Substitutions in a nanobody against a peptidase C51 domain-containing protein

The target was a bacterial peptidase C51 domain-containing protein: MLRHAWVLSIALALAACGGGREIVRNPAGSGVARYVTANAPEECVPYARAVSGIQIKGDAWTWWDQADGVYGKGSTPRSGAVLVLGQSDRLSAGHVSVVVAVRNSREITVSHTNWGNDGPTRRRIYREQSVVDVSSDNDWTAVRFWNPDTNAYGGVYEADGFVYPTSA

The starting binder was a nanobody (VHH): EVQLVESGGGVVQPGRSLRLSCAASGFTFFFLWMSWVRQAPGKGLEWIGDILGYGYTEYNPSLKSLVTISRDDSTNTLYLQMNSLRAEDTAIYYCAKESPGSPYYYDLWGKGTLVTVSS

The site included a target helix carrying Tyr47, Ala50, Val51 and Ser52, a neighbouring patch around Ser79, Gly80 and Val100, and charged loop residues such as Arg25, Arg127 and Glu128. The nanobody met it mainly through its three binding loops, CDR1 to CDR3. Numbering is sequential along each chain and follows no antibody scheme. All structures and outcomes here were computed, and no affinity was measured. The starting design served as the first lead.

The first variant was W33R/G101Y. Binder Trp33 had rested against target Arg127 and Glu128, while the backbone of binder Gly101 hydrogen-bonded to target Asn26 and Glu128. When binding was modelled, the pair hurt it badly. No reliable pose emerged, and the effects of the two substitutions could not be separated.

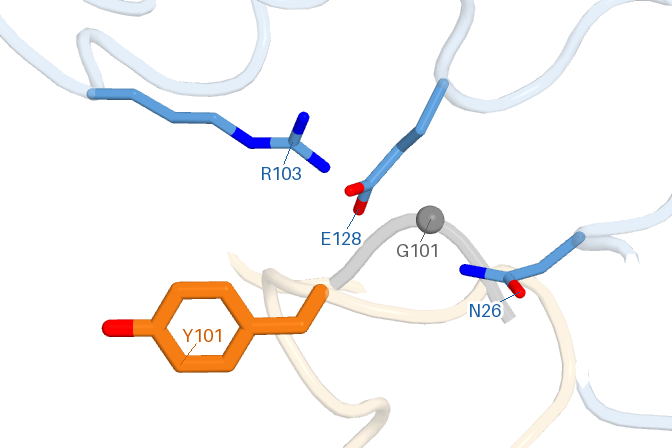
G101Y is laid onto the earlier pose near target Asn26, Arg103 and Glu128, with the old residue gray, the new one orange and the target blue. Here and below, any dashes link polar atoms that lie close in one sampled model; the text counts only contacts that most of the models share.

In L32I/P103S/Y105T, only binder Pro103 had held a steady contact, with target Arg25. As far as predicted binding went, the set was beneficial, and it became the current lead. Ser103 kept that contact and added a hydrogen bond to target Arg127, which a proline side chain cannot make. Binder Ile32 made no steady contact, Thr105 grazed target Leu8, and binder Tyr54 gained a backbone hydrogen bond with target Val51. The serine was a plausible contributor, though it was not tested alone.

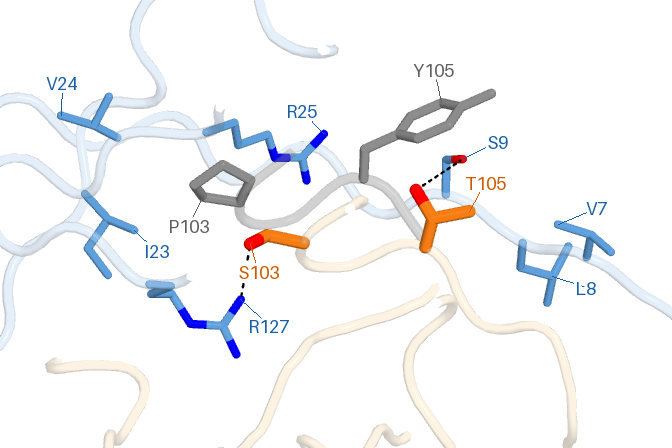
P103S and Y105T are shown with target residues including Leu8, Arg25 and Arg127.

G101F replaced the CDR3 glycine whose backbone bonded to target Glu128. Under this substitution, predicted binding was far worse, and the binder could not be placed with confidence. Glycine fits tight spaces and allows unusual backbone angles, and the loop may have needed either property.

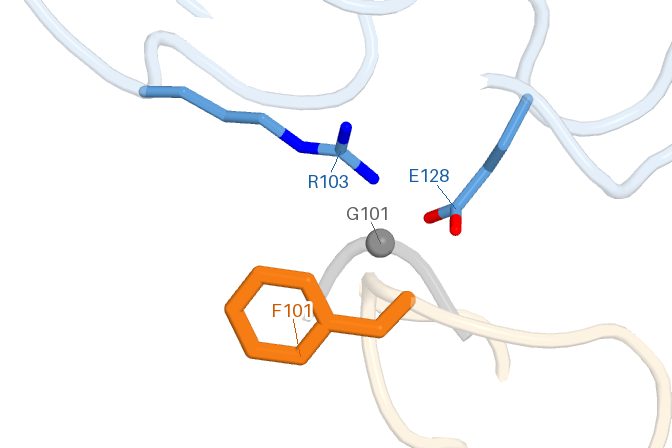
G101F is shown with target Arg103 and Glu128.

F31I/G101R changed that glycine together with binder Phe31, which lay against target Val51, Ser79, Gly80, Val98 and Val100. The pair was predicted to make the binder far inferior to the current lead. No dependable pose was found. Losing the glycine might have sufficed, so this said little about Ile31.

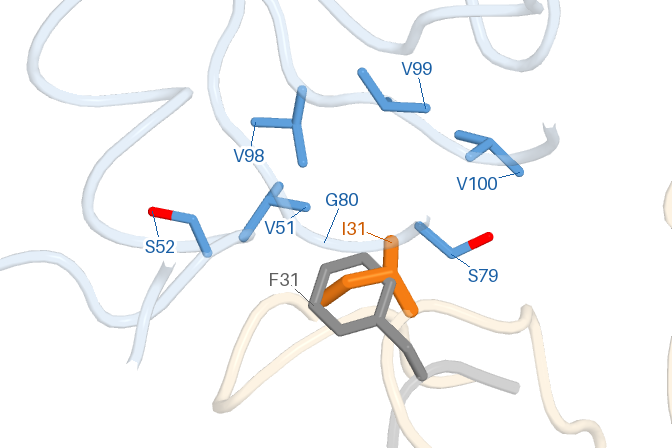
F31I is shown with target residues including Val51, Ser79, Gly80 and Val100.

E58I removed a CDR2 glutamate that formed a salt bridge with target Arg127. Binding was computed for this variant and suffered greatly, with no trustworthy pose. Isoleucine cannot pair with a positive charge, so the lost bridge was the likely cause.

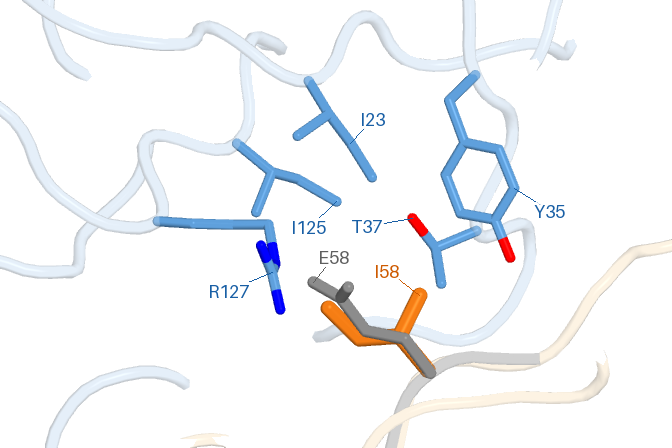
E58I is laid onto the earlier pose near target Thr37, Ile125 and Arg127.

G55S altered a CDR2 glycine that had no steady contact with the target. For predicted binding it was highly beneficial, and it was carried forward. The pose shifted, and Ser55 hydrogen-bonded to the backbone of target Ala50 through both its own backbone and its side chain. Binder Tyr56 also gained a backbone bond to that alanine. Binder Phe31 traded target Val98 for Ser52, and binder Tyr104 left target Ile23. Carbonyls near the end of a helix often lack partners, and the small hydroxyl probably helped fasten CDR2 to one.

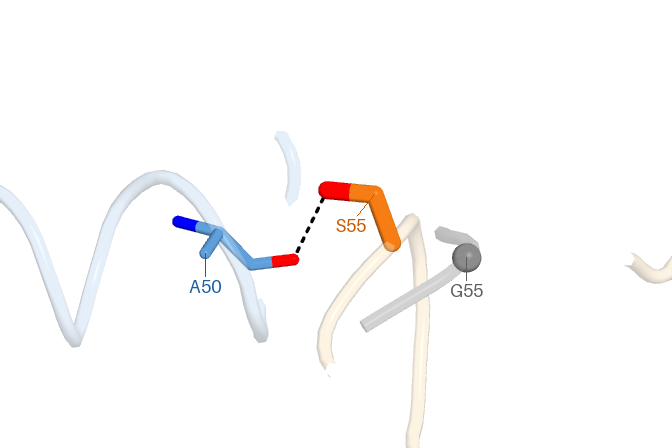
G55S is shown beside target Ala50.

Y54I replaced a tyrosine that touched target Gly53 and shared a backbone hydrogen bond with target Val51. With this substitution, modelled binding was worse. Ile54 kept the bond but lost the glycine contact. As the pose moved, binder Tyr56 lost its packing and bond with target Ala50. New contacts from binder Trp47, Tyr56 and Thr57 to target Leu12, Ala38 and Asn39, respectively, apparently did not repay the looser hold on the helix.

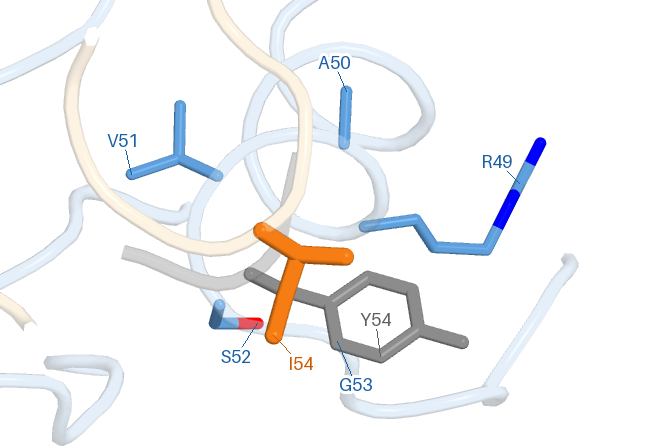
Y54I is shown with the target stretch from Arg49 to Gly53.

F29D/Y54V changed the same tyrosine along with binder Phe29, which had no steady contact. The prediction put this variant above the current lead, which it replaced. In a shifted pose, Val54 kept both the bond to target Val51 and the contact with target Gly53, while Asp29 only brushed target Ser79. These contacts did not explain the gain, and neither substitution could be credited alone.

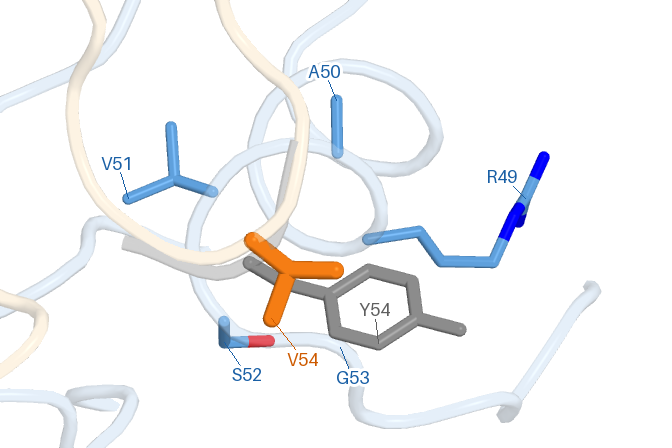
Y54V is shown with the target stretch from Arg49 to Gly53.

F31S/W33Y/D50W altered three interface residues. Binder Phe31 now sat against target Val51, Ser52, Ser79, Gly80 and Pro165, binder Trp33 lay on target Arg127 and Glu128, and binder Asp50 formed a salt bridge with that arginine. In the calculation, the combination severely hurt binding and left no credible pose. Removing a ring from one patch while replacing an acid with bulk at another probably disturbed both.

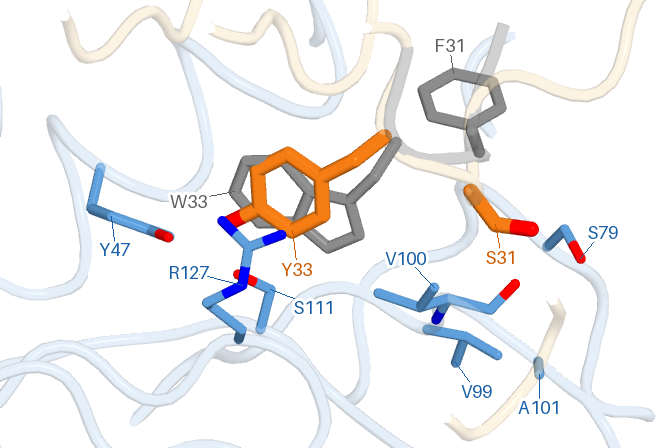
F31S and W33Y are laid onto the earlier pose near target Ser79, Val100 and Arg127.

In T28S/E58I/P100S, binder Thr28 had no steady contact, Glu58 bridged to target Arg127, and binder Pro100 skimmed target Glu128. For expected binding, the set was detrimental. Ile58 settled against target Ile125, Ser100 grazed target Ala101, and binder Ser28 stayed free. The pose shifted, bringing the framework onto target Val32 and Arg34 while binder Ser103 and Tyr104 lost interactions with target Arg127. A weakened network around the arginine was the likely cost.

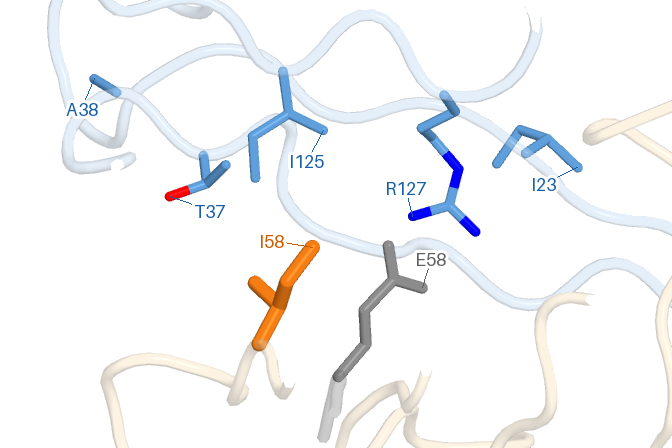
E58I is shown with target residues including Ala38, Ile125 and Arg127.

V54Y/S55G/S103P restored three starting residues. Binder Val54 had engaged target Val51 and Gly53, binder Ser55 had bonded to target Ala50, and binder Ser103 to target Arg25 and Arg127. Under these reversions, predicted binding was far worse. The pose moved, and although Tyr54 kept the backbone bond, Gly55 scarcely reached the alanine and Pro103 lay on target Arg25 and Pro27 without hydrogen bonds. This fitted the earlier gain from G55S alone.

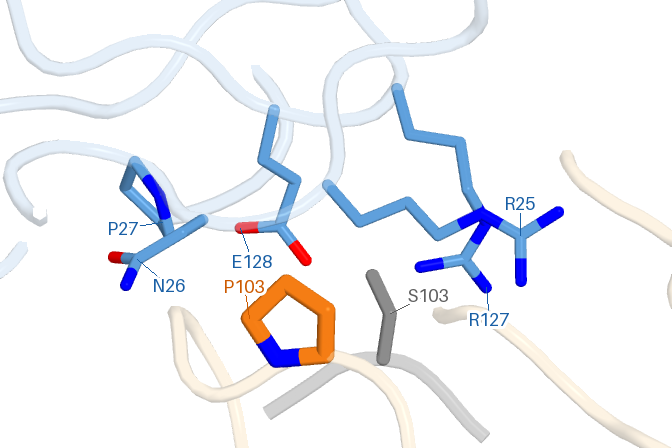
S103P is shown with target residues including Arg25, Pro27 and Arg127.

F31L/Y56M/S103Q changed binder Phe31 at the target's Gly80 patch, binder Ser103 between the two target arginines, and binder Tyr56, which touched target Ala40, Tyr47, Ala50 and Val51. The modelled binder was inferior to the current lead. In a shifted pose Met56 kept the tyrosine's partners, but Leu31 reached only target Gly80 and Val100, and Gln103 held target Arg127 while losing Arg25. Either loss could have contributed.

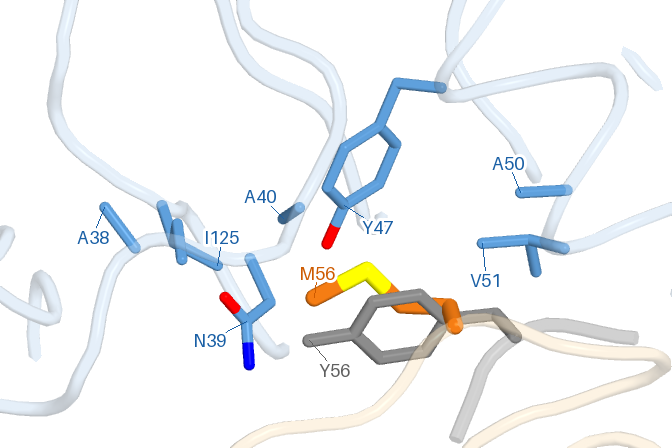
Y56M is shown with target residues including Ala40, Tyr47, Ala50 and Val51.

F31H/G101Y replaced the same phenylalanine and the glycine bonded to target Glu128. Binding was evaluated computationally, and the pair hurt it greatly. His31 retained only target Gly80, while Tyr101 lay against target Arg103 and bonded to its backbone. The pose shifted, and binder Ser55 lost its backbone-to-backbone bond with target Ala50, suggesting that the new contacts came at the expense of a better seating.

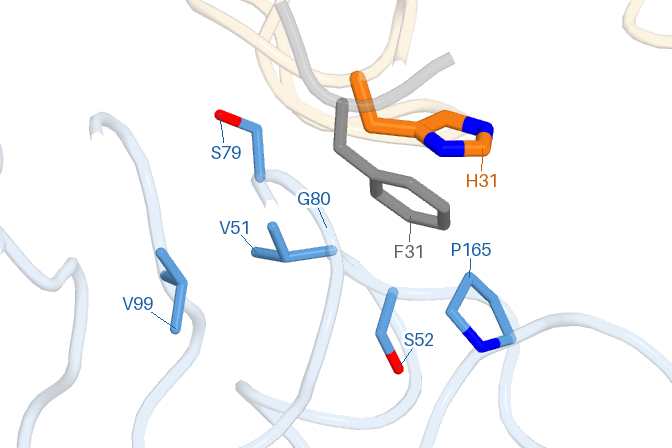
F31H is shown with target residues including Val51, Gly80 and Pro165.

L52K/Y56W changed binder Leu52, which rested on target Val51, and binder Tyr56, which covered the same helix. As for predicted binding, the pair was strongly detrimental, and no pose was convincing. A charge beside a nonpolar surface, an oversized ring, or both may have been responsible.

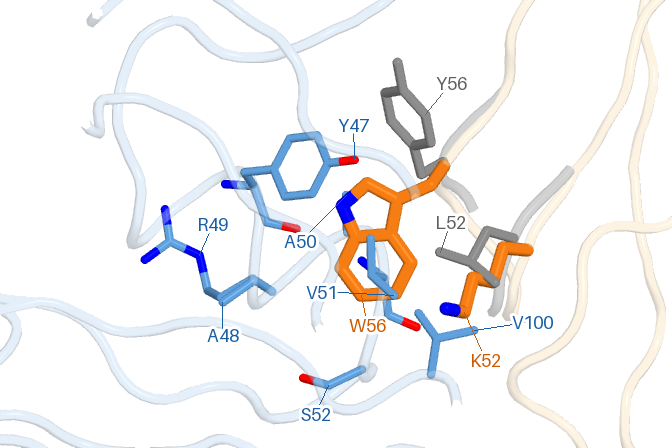
Y56W and L52K are laid onto the earlier pose near target Tyr47, Val51 and Val100.

F31N/E58H/E98Y replaced binder Phe31 at its patch and two glutamates that bridged to target Arg127. Binder Glu98 also sat near the like charge of target Glu128. With these substitutions, computed binding was far worse, without a reliable pose. Any relief of repulsion was presumably outweighed by losing the acids, the phenyl ring, or both.

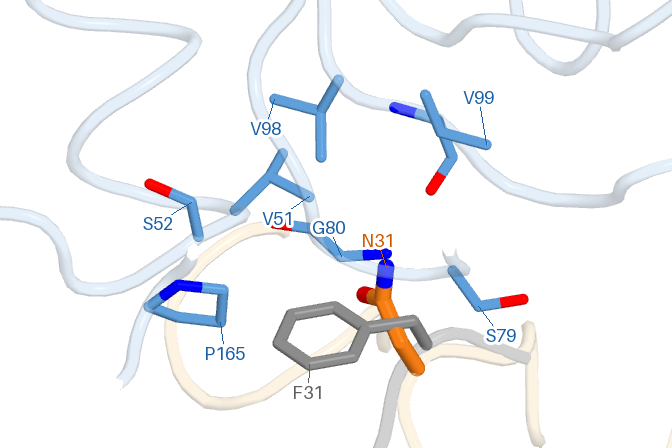
F31N is laid onto the earlier pose near target Val51, Ser79, Gly80 and Pro165.

E58I was then made alone on the current lead, again removing a bridge to target Arg127. It was predicted to leave the binder inferior. This time a pose formed, with Ile58 against target Ile125 and binder Phe31 parted from target Val51. Nonpolar contact seemed a poor substitute for the charge pair.

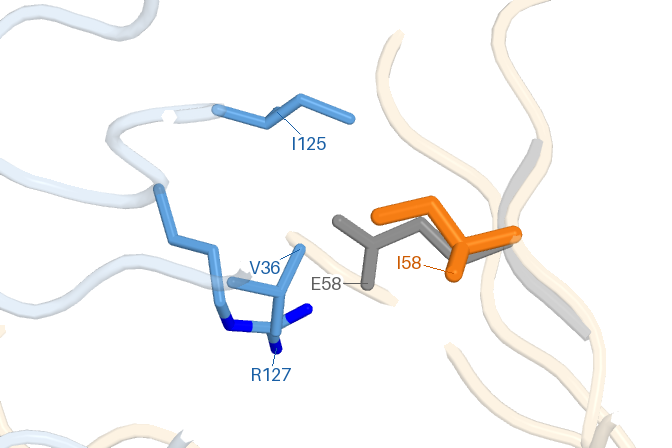
E58I is shown near target Val36, Ile125 and Arg127, with the old binder laid onto the new pose.

G101F was also repeated, at the glycine still bonded to target Glu128. When modelled, it hurt binding badly. Phe101 reached target Arg103, but the glycine's bond was gone, and binder Ser55 and Tyr56 each lost an interaction with target Ala50. Accommodating bulk in CDR3 apparently disturbed CDR2 as well.

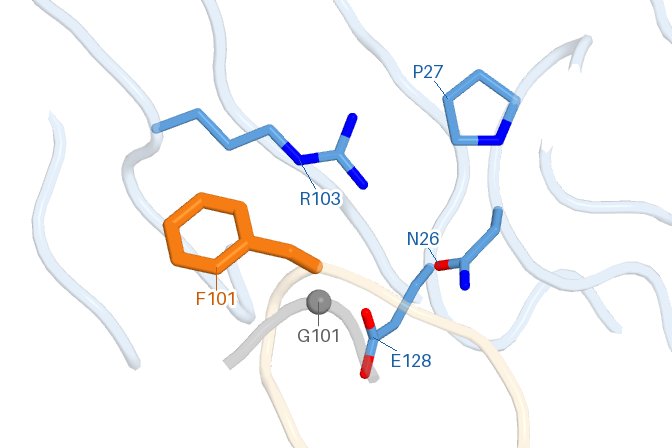
G101F is shown with target Asn26, Pro27, Arg103 and Glu128.

L52M/V54Y/S103A changed the binder's leucine and valine at target Val51 and its serine at target Arg25 and Arg127. As far as predicted binding went, it was about neutral, and the current lead stayed. In a shifted pose, Met52 added target Val100 and Tyr54 added target Ser52. Ala103 touched target Arg34 and Arg127 without hydrogen bonds, and the framework met target Arg21 and Ile23. Extra packing may have offset the lost polar bonds.

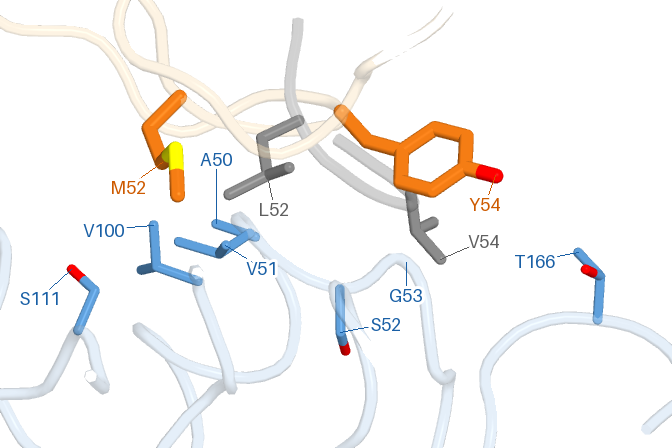
V54Y and L52M are shown with target residues including Val51, Ser52, Gly53 and Val100.

The best design overall carried F29D/L32I/Y54V/G55S/P103S/Y105T and was predicted to bind far better than the start: EVQLVESGGGVVQPGRSLRLSCAASGFTDFFIWMSWVRQAPGKGLEWIGDILGVSYTEYNPSLKSLVTISRDDSTNTLYLQMNSLRAEDTAIYYCAKESPGSSYTYDLWGKGTLVTVSS

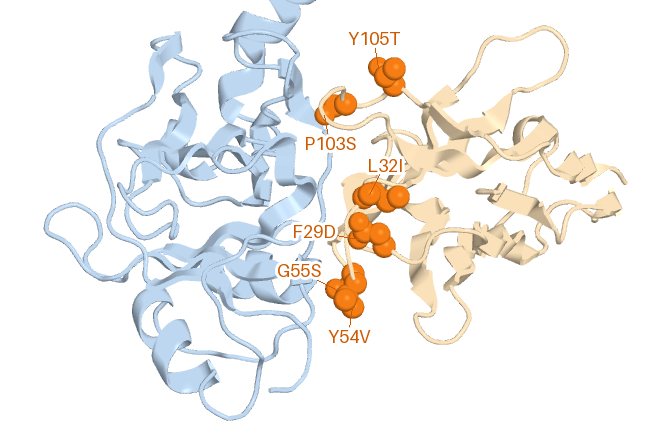
The whole final complex is shown with the target pale blue, the binder pale orange and the side chains that differ from the start as orange spheres.

The predictions favored a binder that surrounded target Arg127. Binder Asp50, Glu58 and Glu98 supplied negative charge, Trp33 and Tyr104 supplied aromatic surfaces, and Ser103 added a hydrogen bond. Among the acids only Glu58 was changed alone, and isoleucine there was disfavored both times.

At the target helix, the predictions favored backbone hydrogen bonds from CDR2, with a serine at binder position 55 giving the clearest single gain. Nonpolar or aromatic side chains at binder positions 52 and 56 covered the helix, and every variant that replaced binder Phe31 fared worse, though always alongside other substitutions. Binder position 54 accepted valine or tyrosine, depending on context, but isoleucine did worse than tyrosine.

The predictions argued against removing the acids around the arginine and, less certainly, against putting a charge at binder position 52. Most consistently, they favored keeping glycine at binder position 101, where every variant with a large side chain was expected to bind far worse.